Researcher: The site on this target, a DUF1826 domain-containing protein from Pseudomonadota, mixes nonpolar helical surface with acidic side chains and a proline-rich tail. How does a 65-residue minibinder cover the greasy parts while satisfying the polar groups around them?

The target sequence: MLHCLLSDRIGDFAAIYDEDVELVSVSRPASVSLDALAEHLFASRQDVRIEWEQAARDANAPLAALSVSIDAEGLAALGEEIALASDMLSELVGCERVGIRVTTLRRPMCPRFHVDHIPCRMLVTIGGPGTEWIASGDVDQAIVADRDTAAPPIRRGGGIRRLATRNWSLLKGGTWDGRFGGVVHRSPHETVGRLLLSFDPIFTDPGGEPRREDTIVPPDPKP

The starting binder: MTKREKELALVLKLVEEYFASNGTPSEKLQKILDEAEIEIKKEGFNIKRVIGHIRLMVKFPKYLQ

Structure prediction before any mutation:
Amino acid sequence: MLHCLLSDRIGDFAAIYDEDVELVSVSRPASVSLDALAEHLFASRQDVRIEWEQAARDANAPLAALSVSIDAEGLAALGEEIALASDMLSELVGCERVGIRVTTLRRPMCPRFHVDHIPCRMLVTIGGPGTEWIASGDVDQAIVADRDTAAPPIRRGGGIRRLATRNWSLLKGGTWDGRFGGVVHRSPHETVGRLLLSFDPIFTDPGGEPRREDTIVPPDPKP
Amino acid sequence: MTKREKELALVLKLVEEYFASNGTPSEKLQKILDEAEIEIKKEGFNIKRVIGHIRLMVKFPKYLQ
Repeated sequence: MLHCLLSDRIGDFAAIYDEDVELVSVSRPASVSLDALAEHLFASRQDVRIEWEQAARDANAPLAALSVSIDAEGLAALGEEIALASDMLSELVGCERVGIRVTTLRRPMCPRFHVDHIPCRMLVTIGGPGTEWIASGDVDQAIVADRDTAAPPIRRGGGIRRLATRNWSLLKGGTWDGRFGGVVHRSPHETVGRLLLSFDPIFTDPGGEPRREDTIVPPDPKP
Repeated sequence: MTKREKELALVLKLVEEYFASNGTPSEKLQKILDEAEIEIKKEGFNIKRVIGHIRLMVKFPKYLQ
């Protein structure tokens, strides 16, 4: 049975290397600037969908499209959060590059519950409801495999959990170790809107194919 | 040396580097050293977790307490 670790210490992200951990979620200090940014985006009904790849330690996220409707303080706070999260993920799992998405979601429909087919993904909900997920012990794998049903893939007596807003939450994906199929999750379907950050570590050979060994599984930290 | 012994030696070296980087031992650093000793003695010691934790502590010290 896998479990979730909740913490207020970034160092505890290292618990993701434990075989019995599926998810690590770490709380962040309160940020008036990030809260205000999220409220402004929701009030203005601005839709945001920005996706890019960067060197993990790059501090220059391409947020210029937001500058029309968001003040400089909010953009700086968002850029700093992105840069810090990207740098932390690289330090933890050894990726040199990170794929990043910034998305507002305000539609009533939610995507189906799914798993990611990457080693891991970090999700950060700056404002609005957090990502919904099902603990591995509560997952009904027969329903996950059934593409013809919209039923939640939950065993009887199981429940849907929610990642805390503002937490940095690291989810194991299906290629982490080849044994666990990945955290089952979906976007929440509330209509109030959310601002979601997503961080994917990128492990590629010069030929563009991930290697099965250390390039798919995060390498050991170097001394 | 066995794989386990190499892993333990690496953990000790990393702890020593962390110690040297801060210049002076502290109660927090002493707790980390004590915890590493406990983990080294345990069957099934997870060196990736310990190394990862130490790397994050070194890189992001303002977030470690």

Modeller: Every structure and binding effect discussed here is computed rather than measured. The binder uses its third helix and the flanking loops. Its Leu56, Phe60 and Tyr63 cover a patch that includes target Ile10, Leu84, Met88 and Leu92, while its Lys48, Arg49, Arg55 and Lys59 pair with target carboxylates. Each variant is compared with the parent, meaning the best design so far.

Researcher: Is binding diminished in the Leu56→Gln variant?

Modeller: Yes, predicted binding is greatly diminished. Binder Leu56 sits among target Ile10, Gly11, Met88, Glu91 and Leu92. The variant has no reliable bound structure, so its contacts are unknown, but a polar amide probably pays to shed water in such nonpolar surroundings.

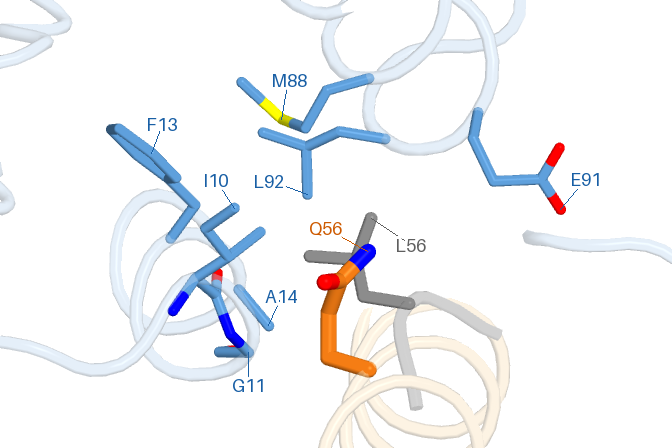
Leu56→Gln laid onto the parent's pose, with the old side chain gray, the new one orange, and target residues including Ile10, Met88 and Leu92 blue. The close-ups each come from a single predicted structure, whose polar contacts are dashed; some don't hold up in repeat predictions, and the text doesn't count them.

Researcher: Is Leu56→Phe better, worse or the same as the parent?

Modeller: Worse, by prediction, and the binder cannot be placed with confidence. Phenylalanine is hydrophobic too, which suggests that shape also matters: a broad, rigid ring may not fit where the branched leucine does.

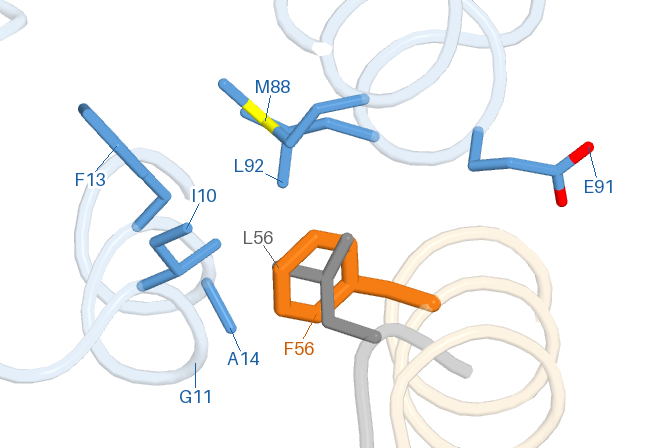
Leu56→Phe with target Ile10, Gly11, Met88, Glu91 and Leu92.

Researcher: Should Leu10→Ile/Arg49→Gly/Ile51→Phe be avoided?

Modeller: Yes, computed binding drops. In the parent, Arg49 lies against target Ala14 and Ala15 and forms a salt bridge with Asp18, while Ile51 rests on target Pro221. Binder Leu10, in the first helix, has no lasting contact. Glycine cannot form that bridge and may loosen the helix, but the variant's placement is uncertain and no single replacement can be blamed.

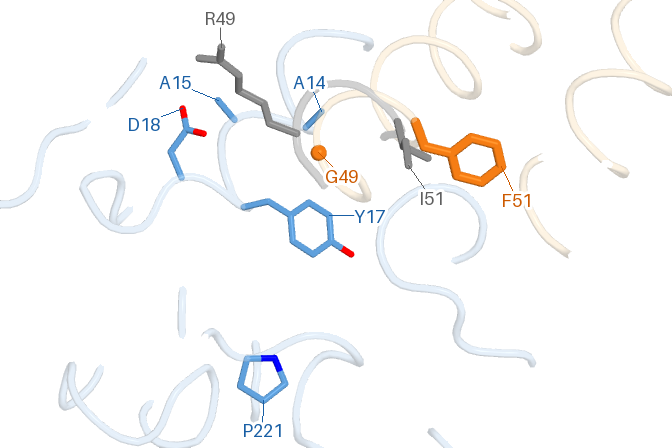
Arg49→Gly/Ile51→Phe with target Ala14, Ala15, Asp18 and Pro221.

Researcher: Does Arg55→Met/Leu64→Asn represent an improvement?

Modeller: Yes, a predicted improvement, and it becomes the parent. In the third helix, Met55 still leans on target Glu91, but gives up arginine's salt bridge to it and the contacts with Pro221 and Lys222. In the binder's terminal loop, where Leu64 has no regular partner, Asn64 hydrogen-bonds to the backbone of target Ile10 and Gly11. Neighboring Tyr63 gains a backbone-to-backbone hydrogen bond with target Ile10 and touches Arg28. Binder Asn46 loses its bond to target Asp18, and His53 its packing on target Gly11. The anchored loop plausibly outweighs the losses, though the two replacements are not separated.

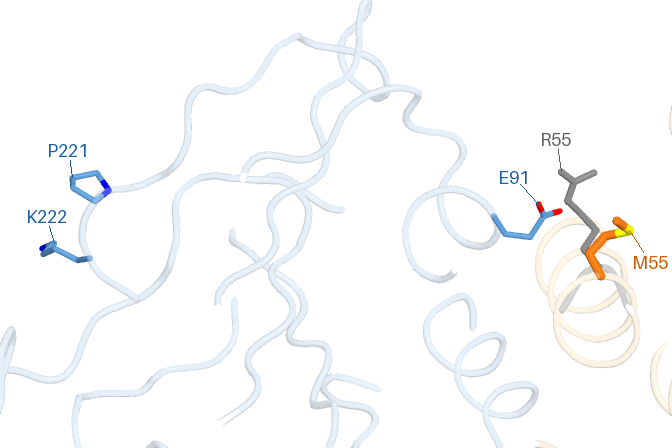
Arg55→Met with target Glu91, Pro221 and Lys222.

Researcher: Should we consider Asn64→Ser/Gln65→Arg a downgrade?

Modeller: Yes, a modelled downgrade. At the binder's end, Gln65 only grazes target Arg9, whereas Arg65 forms a salt bridge with Asp8. However, the shorter Ser64 lacks asparagine's hydrogen bonds, and target Ile10 loses its backbone bond with binder Tyr63 and its packing against Tyr63 and Leu56. A terminal charge pair seems poor compensation for a loosened loop.

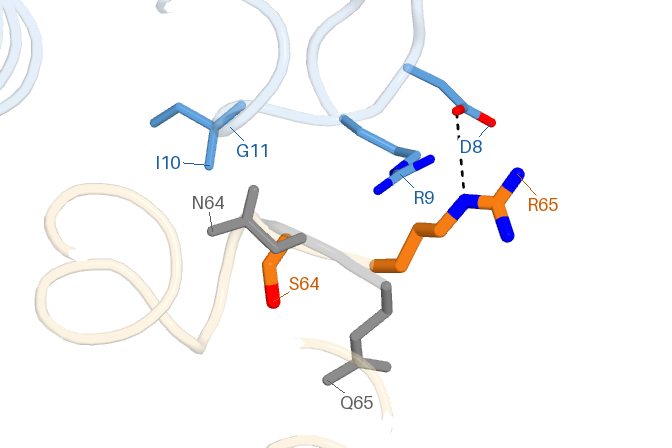
Asn64→Ser/Gln65→Arg with target Asp8, Arg9, Ile10 and Gly11.

Researcher: Does Leu56→Val diminish binding?

Modeller: Yes, sharply in the prediction, and no dependable pose emerges. Valine is shorter and branches next to the backbone, so it probably cannot span target Ile10, Gly11, Met88 and Glu91 as leucine does. Together with glutamine and phenylalanine, this points to a need for both nonpolar character and a particular shape.

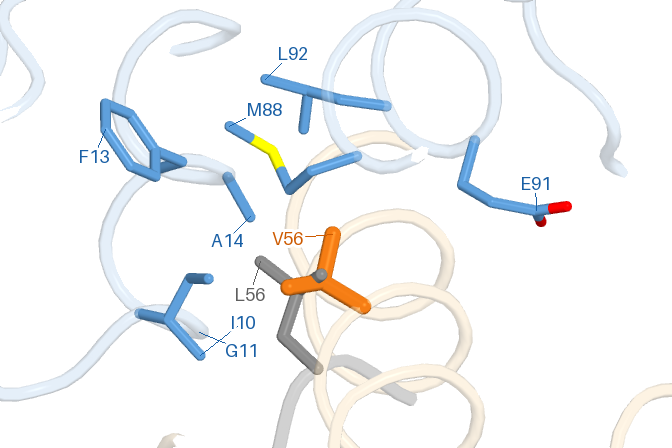
Leu56→Val with target Ile10, Gly11, Met88 and Glu91.

Researcher: How does Ser26→Glu compare with the parent: better, worse or the same?

Modeller: Far better, as computed, and it is carried forward. Neither side chain at this second-helix position stays in contact with the target. Elsewhere, binder Arg4 gains packing on target Asp18 as Arg49 loses it, binder His53 trades a hydrogen bond to target Gly11 for packing on Gly11 and Ala14, and binder Met57 eases away from Gly11. These small shifts do not explain so large a gain. Glutamate might stabilize its helix, but that is conjecture.

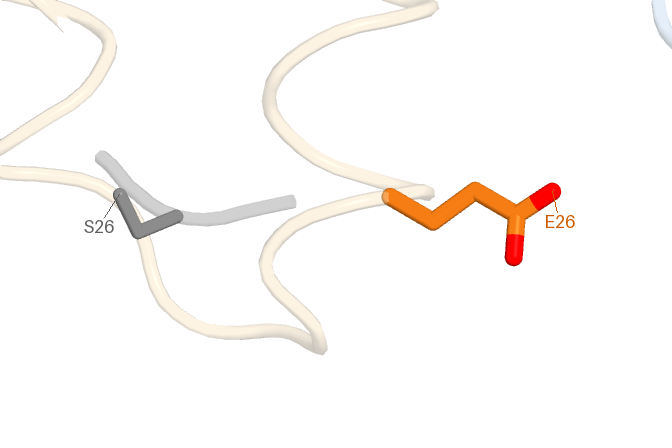
Ser26→Glu, with the old binder laid onto the new pose and no target residue close enough to draw.

Researcher: Should Lys6→Arg be avoided?

Modeller: Not necessarily; it is predicted to be neutral. Both residues are positive, and neither engages the target from this first-helix position. The parent keeps lysine.

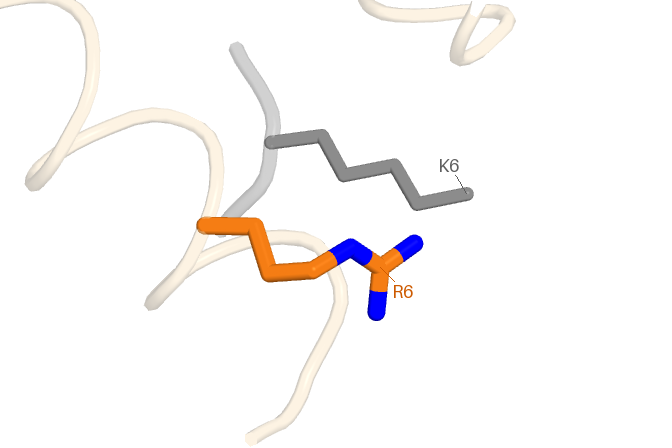
Lys6→Arg, with no target residue near enough to draw.

Researcher: Is Val50→Thr an improvement?

Modeller: No, expected binding is neither better nor worse, so the parent stands. Position 50 is in the third helix, but neither of these similarly shaped side chains holds onto the target. The backbone of binder Gln65 gains a hydrogen bond to target Arg9, while binder Arg4 comes off target Asp18.

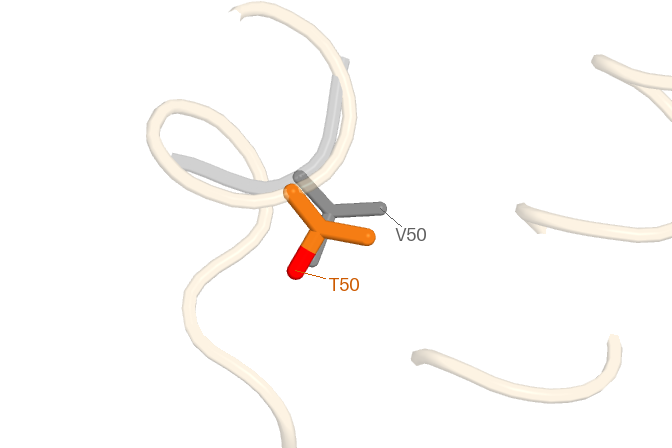
Val50→Thr, with no target residue within drawing range.

Researcher: Would Asn64→Glu count as a downgrade?

Modeller: Yes, a predicted downgrade. In this parent Asn64 bonds to the backbone of target Gly11. Glu64 bonds to the backbone of both Ile10 and Gly11 and lies against Arg9, yet binder Tyr63 loses its backbone bond to target Ile10. Serine comes with the same loss, suggesting that the loop's alignment matters more than the contacts of residue 64 itself.

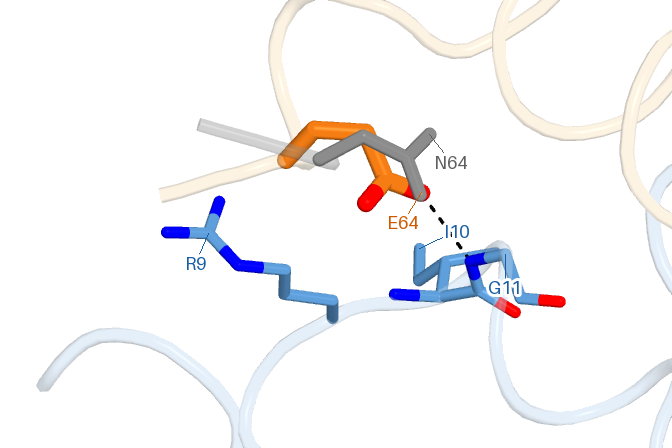
Asn64→Glu with target Arg9, Ile10 and Gly11.

Researcher: Is binding diminished with Arg4→Tyr/Glu37→Leu/Asn64→Phe?

Modeller: Yes, modelled binding falls steeply, and the binder shifts position. In the first helix, Arg4 touches target Asp18 and pairs with Asp20, whereas Tyr4 hydrogen-bonds to Asp12. Binder position 37, in the second helix, stays out of contact. Phe64 rests on target Ile10, but its ring cannot replace the amide's hydrogen bond. Despite new packing around target Arg9 and Ile10, binder Tyr63 and Asn46 lose their bonds to the target backbone. That may account for the fall, though the replacements' shares are unknown.

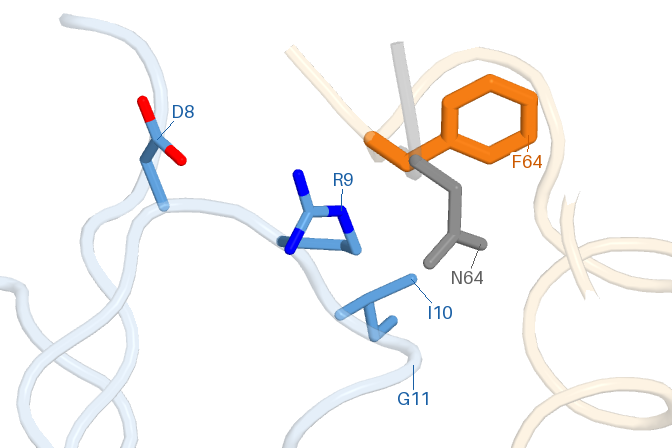
Asn64→Phe with target Asp8, Arg9, Ile10 and Gly11.

Researcher: Is Asn22→Glu/Gly52→Ala better, worse or the same?

Modeller: About the same by prediction, and it is not kept. Binder position 22, in a loop, has no steady partner either way. In the third helix, Gly52 scarcely meets target Ala14, while alanine's methyl reaches both Ala14 and Tyr17. Binder Arg4 and Arg49 lose packing on target Asp18 and Ala15, respectively. There appears to be room for a methyl, without evident benefit.

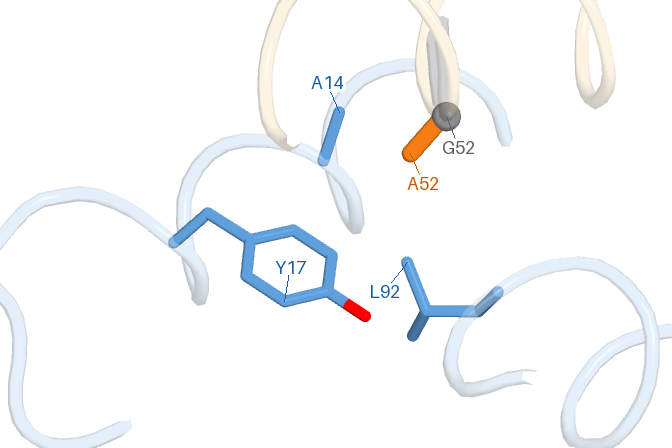
Gly52→Ala with target Ala14, Tyr17 and Leu92.

Researcher: Is Arg4→His something to avoid?

Modeller: Not necessarily; its computed effect is neutral, and the parent is unchanged. Histidine only brushes target Asp18 and Asp20, so arginine's packing and salt bridge there look dispensable.

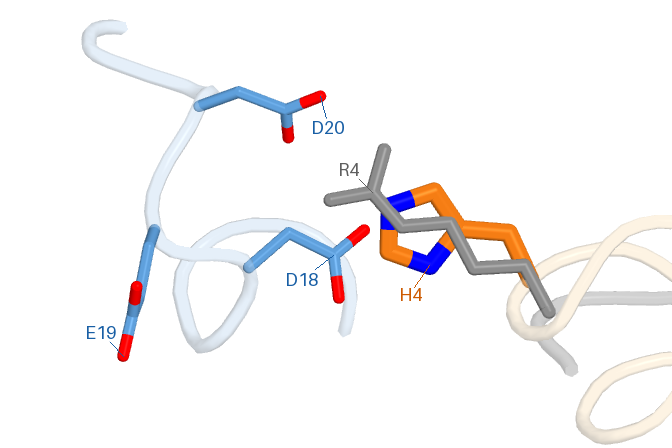
Arg4→His with target Asp18, Glu19 and Asp20.

Researcher: Does Met57→Glu/Phe60→Trp improve binding?

Modeller: No, it is a predicted regression. Trp60, just past the third helix, covers the same target residues as phenylalanine: Leu84, Asp87, Met88 and Glu91. Met57 hardly reaches target Gly11, whereas Glu57 presses on it and pairs with Arg9, but also approaches the negative Asp12. Binder Lys59 gains a salt bridge and His53 a hydrogen bond, while Asn46 and Tyr63 lose their bonds to the target backbone. Charge repulsion, the larger ring or both could be responsible.

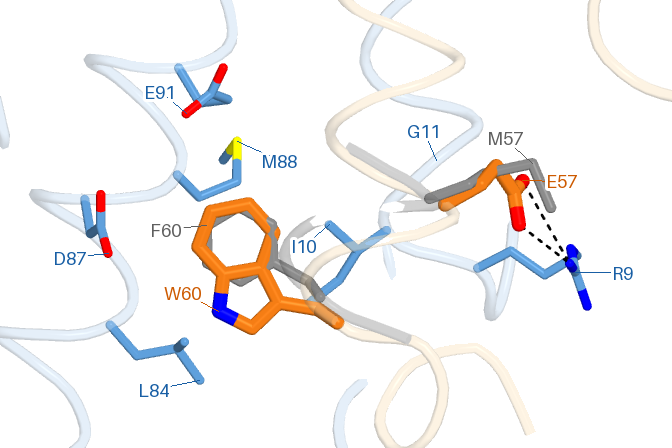
Met57→Glu/Phe60→Trp with target Arg9, Gly11, Leu84, Asp87, Met88 and Glu91.

Researcher: Should Ile47→Arg/Val50→Thr/Met55→Arg be considered a downgrade?

Modeller: No, a predicted upgrade, and all three pass into the parent. Early in the third helix, Arg47 forms a salt bridge with target Asp220, where isoleucine has no lasting contact. Met55 merely packs against target Glu91; Arg55 adds a salt bridge to it and hydrogen bonds to the backbone of Lys222 and Pro223. Binder Lys59 also pairs with target Asp87. Thr50 remains out of contact and is neutral alone, so the arginines probably supply the gain by matching this acidic surface, although their contributions cannot be separated.

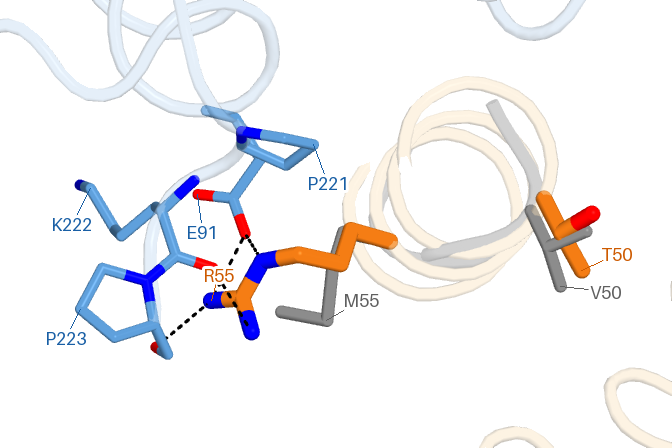
Val50→Thr/Met55→Arg with target Glu91, Pro221, Lys222 and Pro223.

Researcher: Is binding diminished in Asn46→Trp/Arg49→Leu/Gly52→Tyr?

Modeller: Yes, expected binding is much weaker. In the loop before the third helix, Trp46 lies on target Glu19 in place of asparagine's bond to the Tyr17 backbone. Leu49 touches target Ala15 and Asp18 but cannot form a salt bridge. Tyr52 contacts target Ala14, Tyr17, Leu92 and Pro221, far more than glycine does, yet the pose moves and binder Leu56 leaves target Leu92. The ring may act as a wedge, though the lost polar bonds could matter as much.

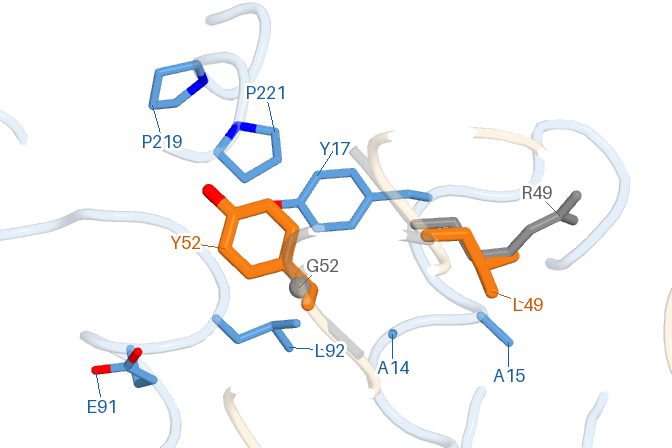
Arg49→Leu/Gly52→Tyr with target Ala14, Ala15, Tyr17, Leu92 and Pro221.

Researcher: Is Tyr63→Glu better than the parent, worse or the same?

Modeller: Much the same, as modelled, so tyrosine stays. Glu63 loses contact with target Arg28 but still lies against Ile10 and Leu84 and keeps the backbone bond with Ile10. That bond needs no aromatic ring, which may explain the tolerance.

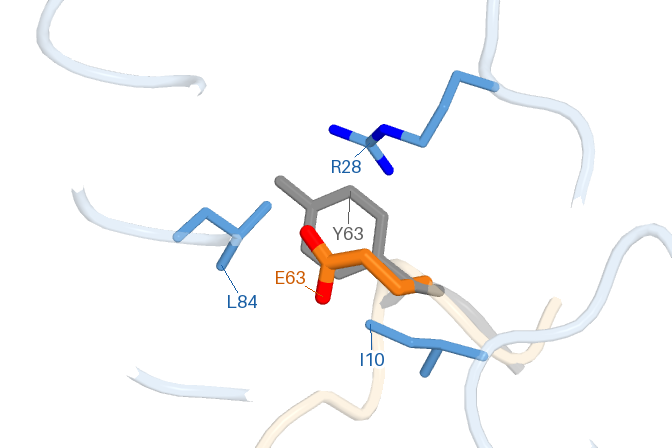
Tyr63→Glu with target Ile10, Arg28 and Leu84.

Researcher: Should Lys48→Glu/Arg49→Thr/Asn64→Leu be avoided?

Modeller: Yes, predicted binding drops heavily. Lys48 runs along target Tyr17, Pro219, Asp220 and Pro221 and bonds to the Pro219 backbone; Glu48 keeps only the Tyr17 packing and brings a negative charge near Asp220. Thr49 hydrogen-bonds to target Asp18 instead of forming a salt bridge. Leu64 loses asparagine's hold on target Gly11, and binder Tyr63 again loses its backbone bond. Each change plausibly contributes, but none is isolated.

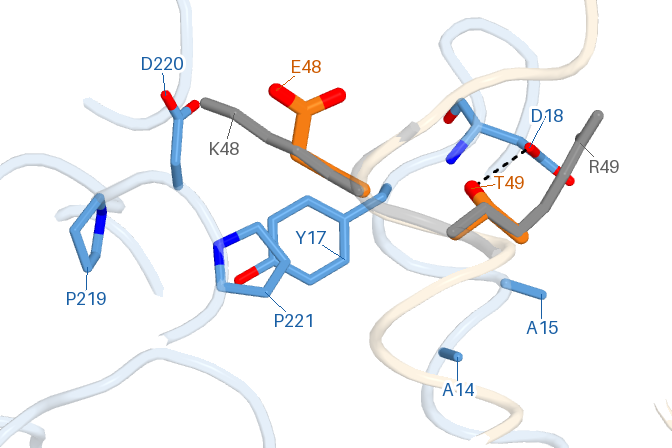
Lys48→Glu/Arg49→Thr with target Tyr17, Asp18, Pro219, Asp220 and Pro221.

Researcher: Which design ranks highest overall?

Modeller: The one carrying Ser26→Glu/Ile47→Arg/Val50→Thr/Leu64→Asn relative to the start, with arginine back at position 55. It is predicted to bind far better than the starting binder, and its interface is modelled with confidence.

Its sequence: MTKREKELALVLKLVEEYFASNGTPEEKLQKILDEAEIEIKKEGFNRKRTIGHIRLMVKFPKYNQ

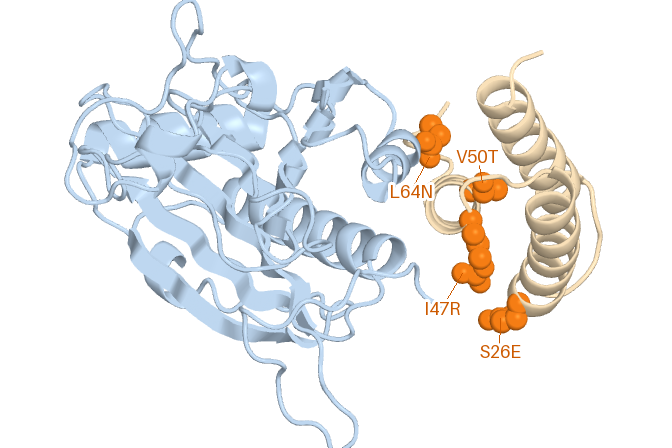
The whole final complex, with the target pale blue, the binder pale orange and side chains that differ from the start as orange spheres.

Researcher: What does this target want from a binder?

Modeller: The predictions favor a nonpolar center with leucine at binder position 56, where polar, shorter and aromatic alternatives all fare worse. Phe60 covers the adjoining patch, and position 52 seems best kept as glycine or alanine.

Around that center they favor positive side chains: Arg47 and Lys48 near target Asp220, Arg49 at Asp18, Arg55 at Glu91, and Lys59 at Asp87 and Glu91. The support for these comes from contacts and combined replacements.

They also favor hydrogen bonds to the target backbone from both flanking loops, through Asn46, Asn64 and the main chain of residue 63, a bond seen only with asparagine at 64. Glutamate at 26 is strongly favored for reasons the contacts leave open, while positions 4, 6, 50 and 63 tolerate the replacements examined. The predictions argue against acidic residues beside target carboxylates, and against gaining side-chain contacts at the cost of those backbone bonds.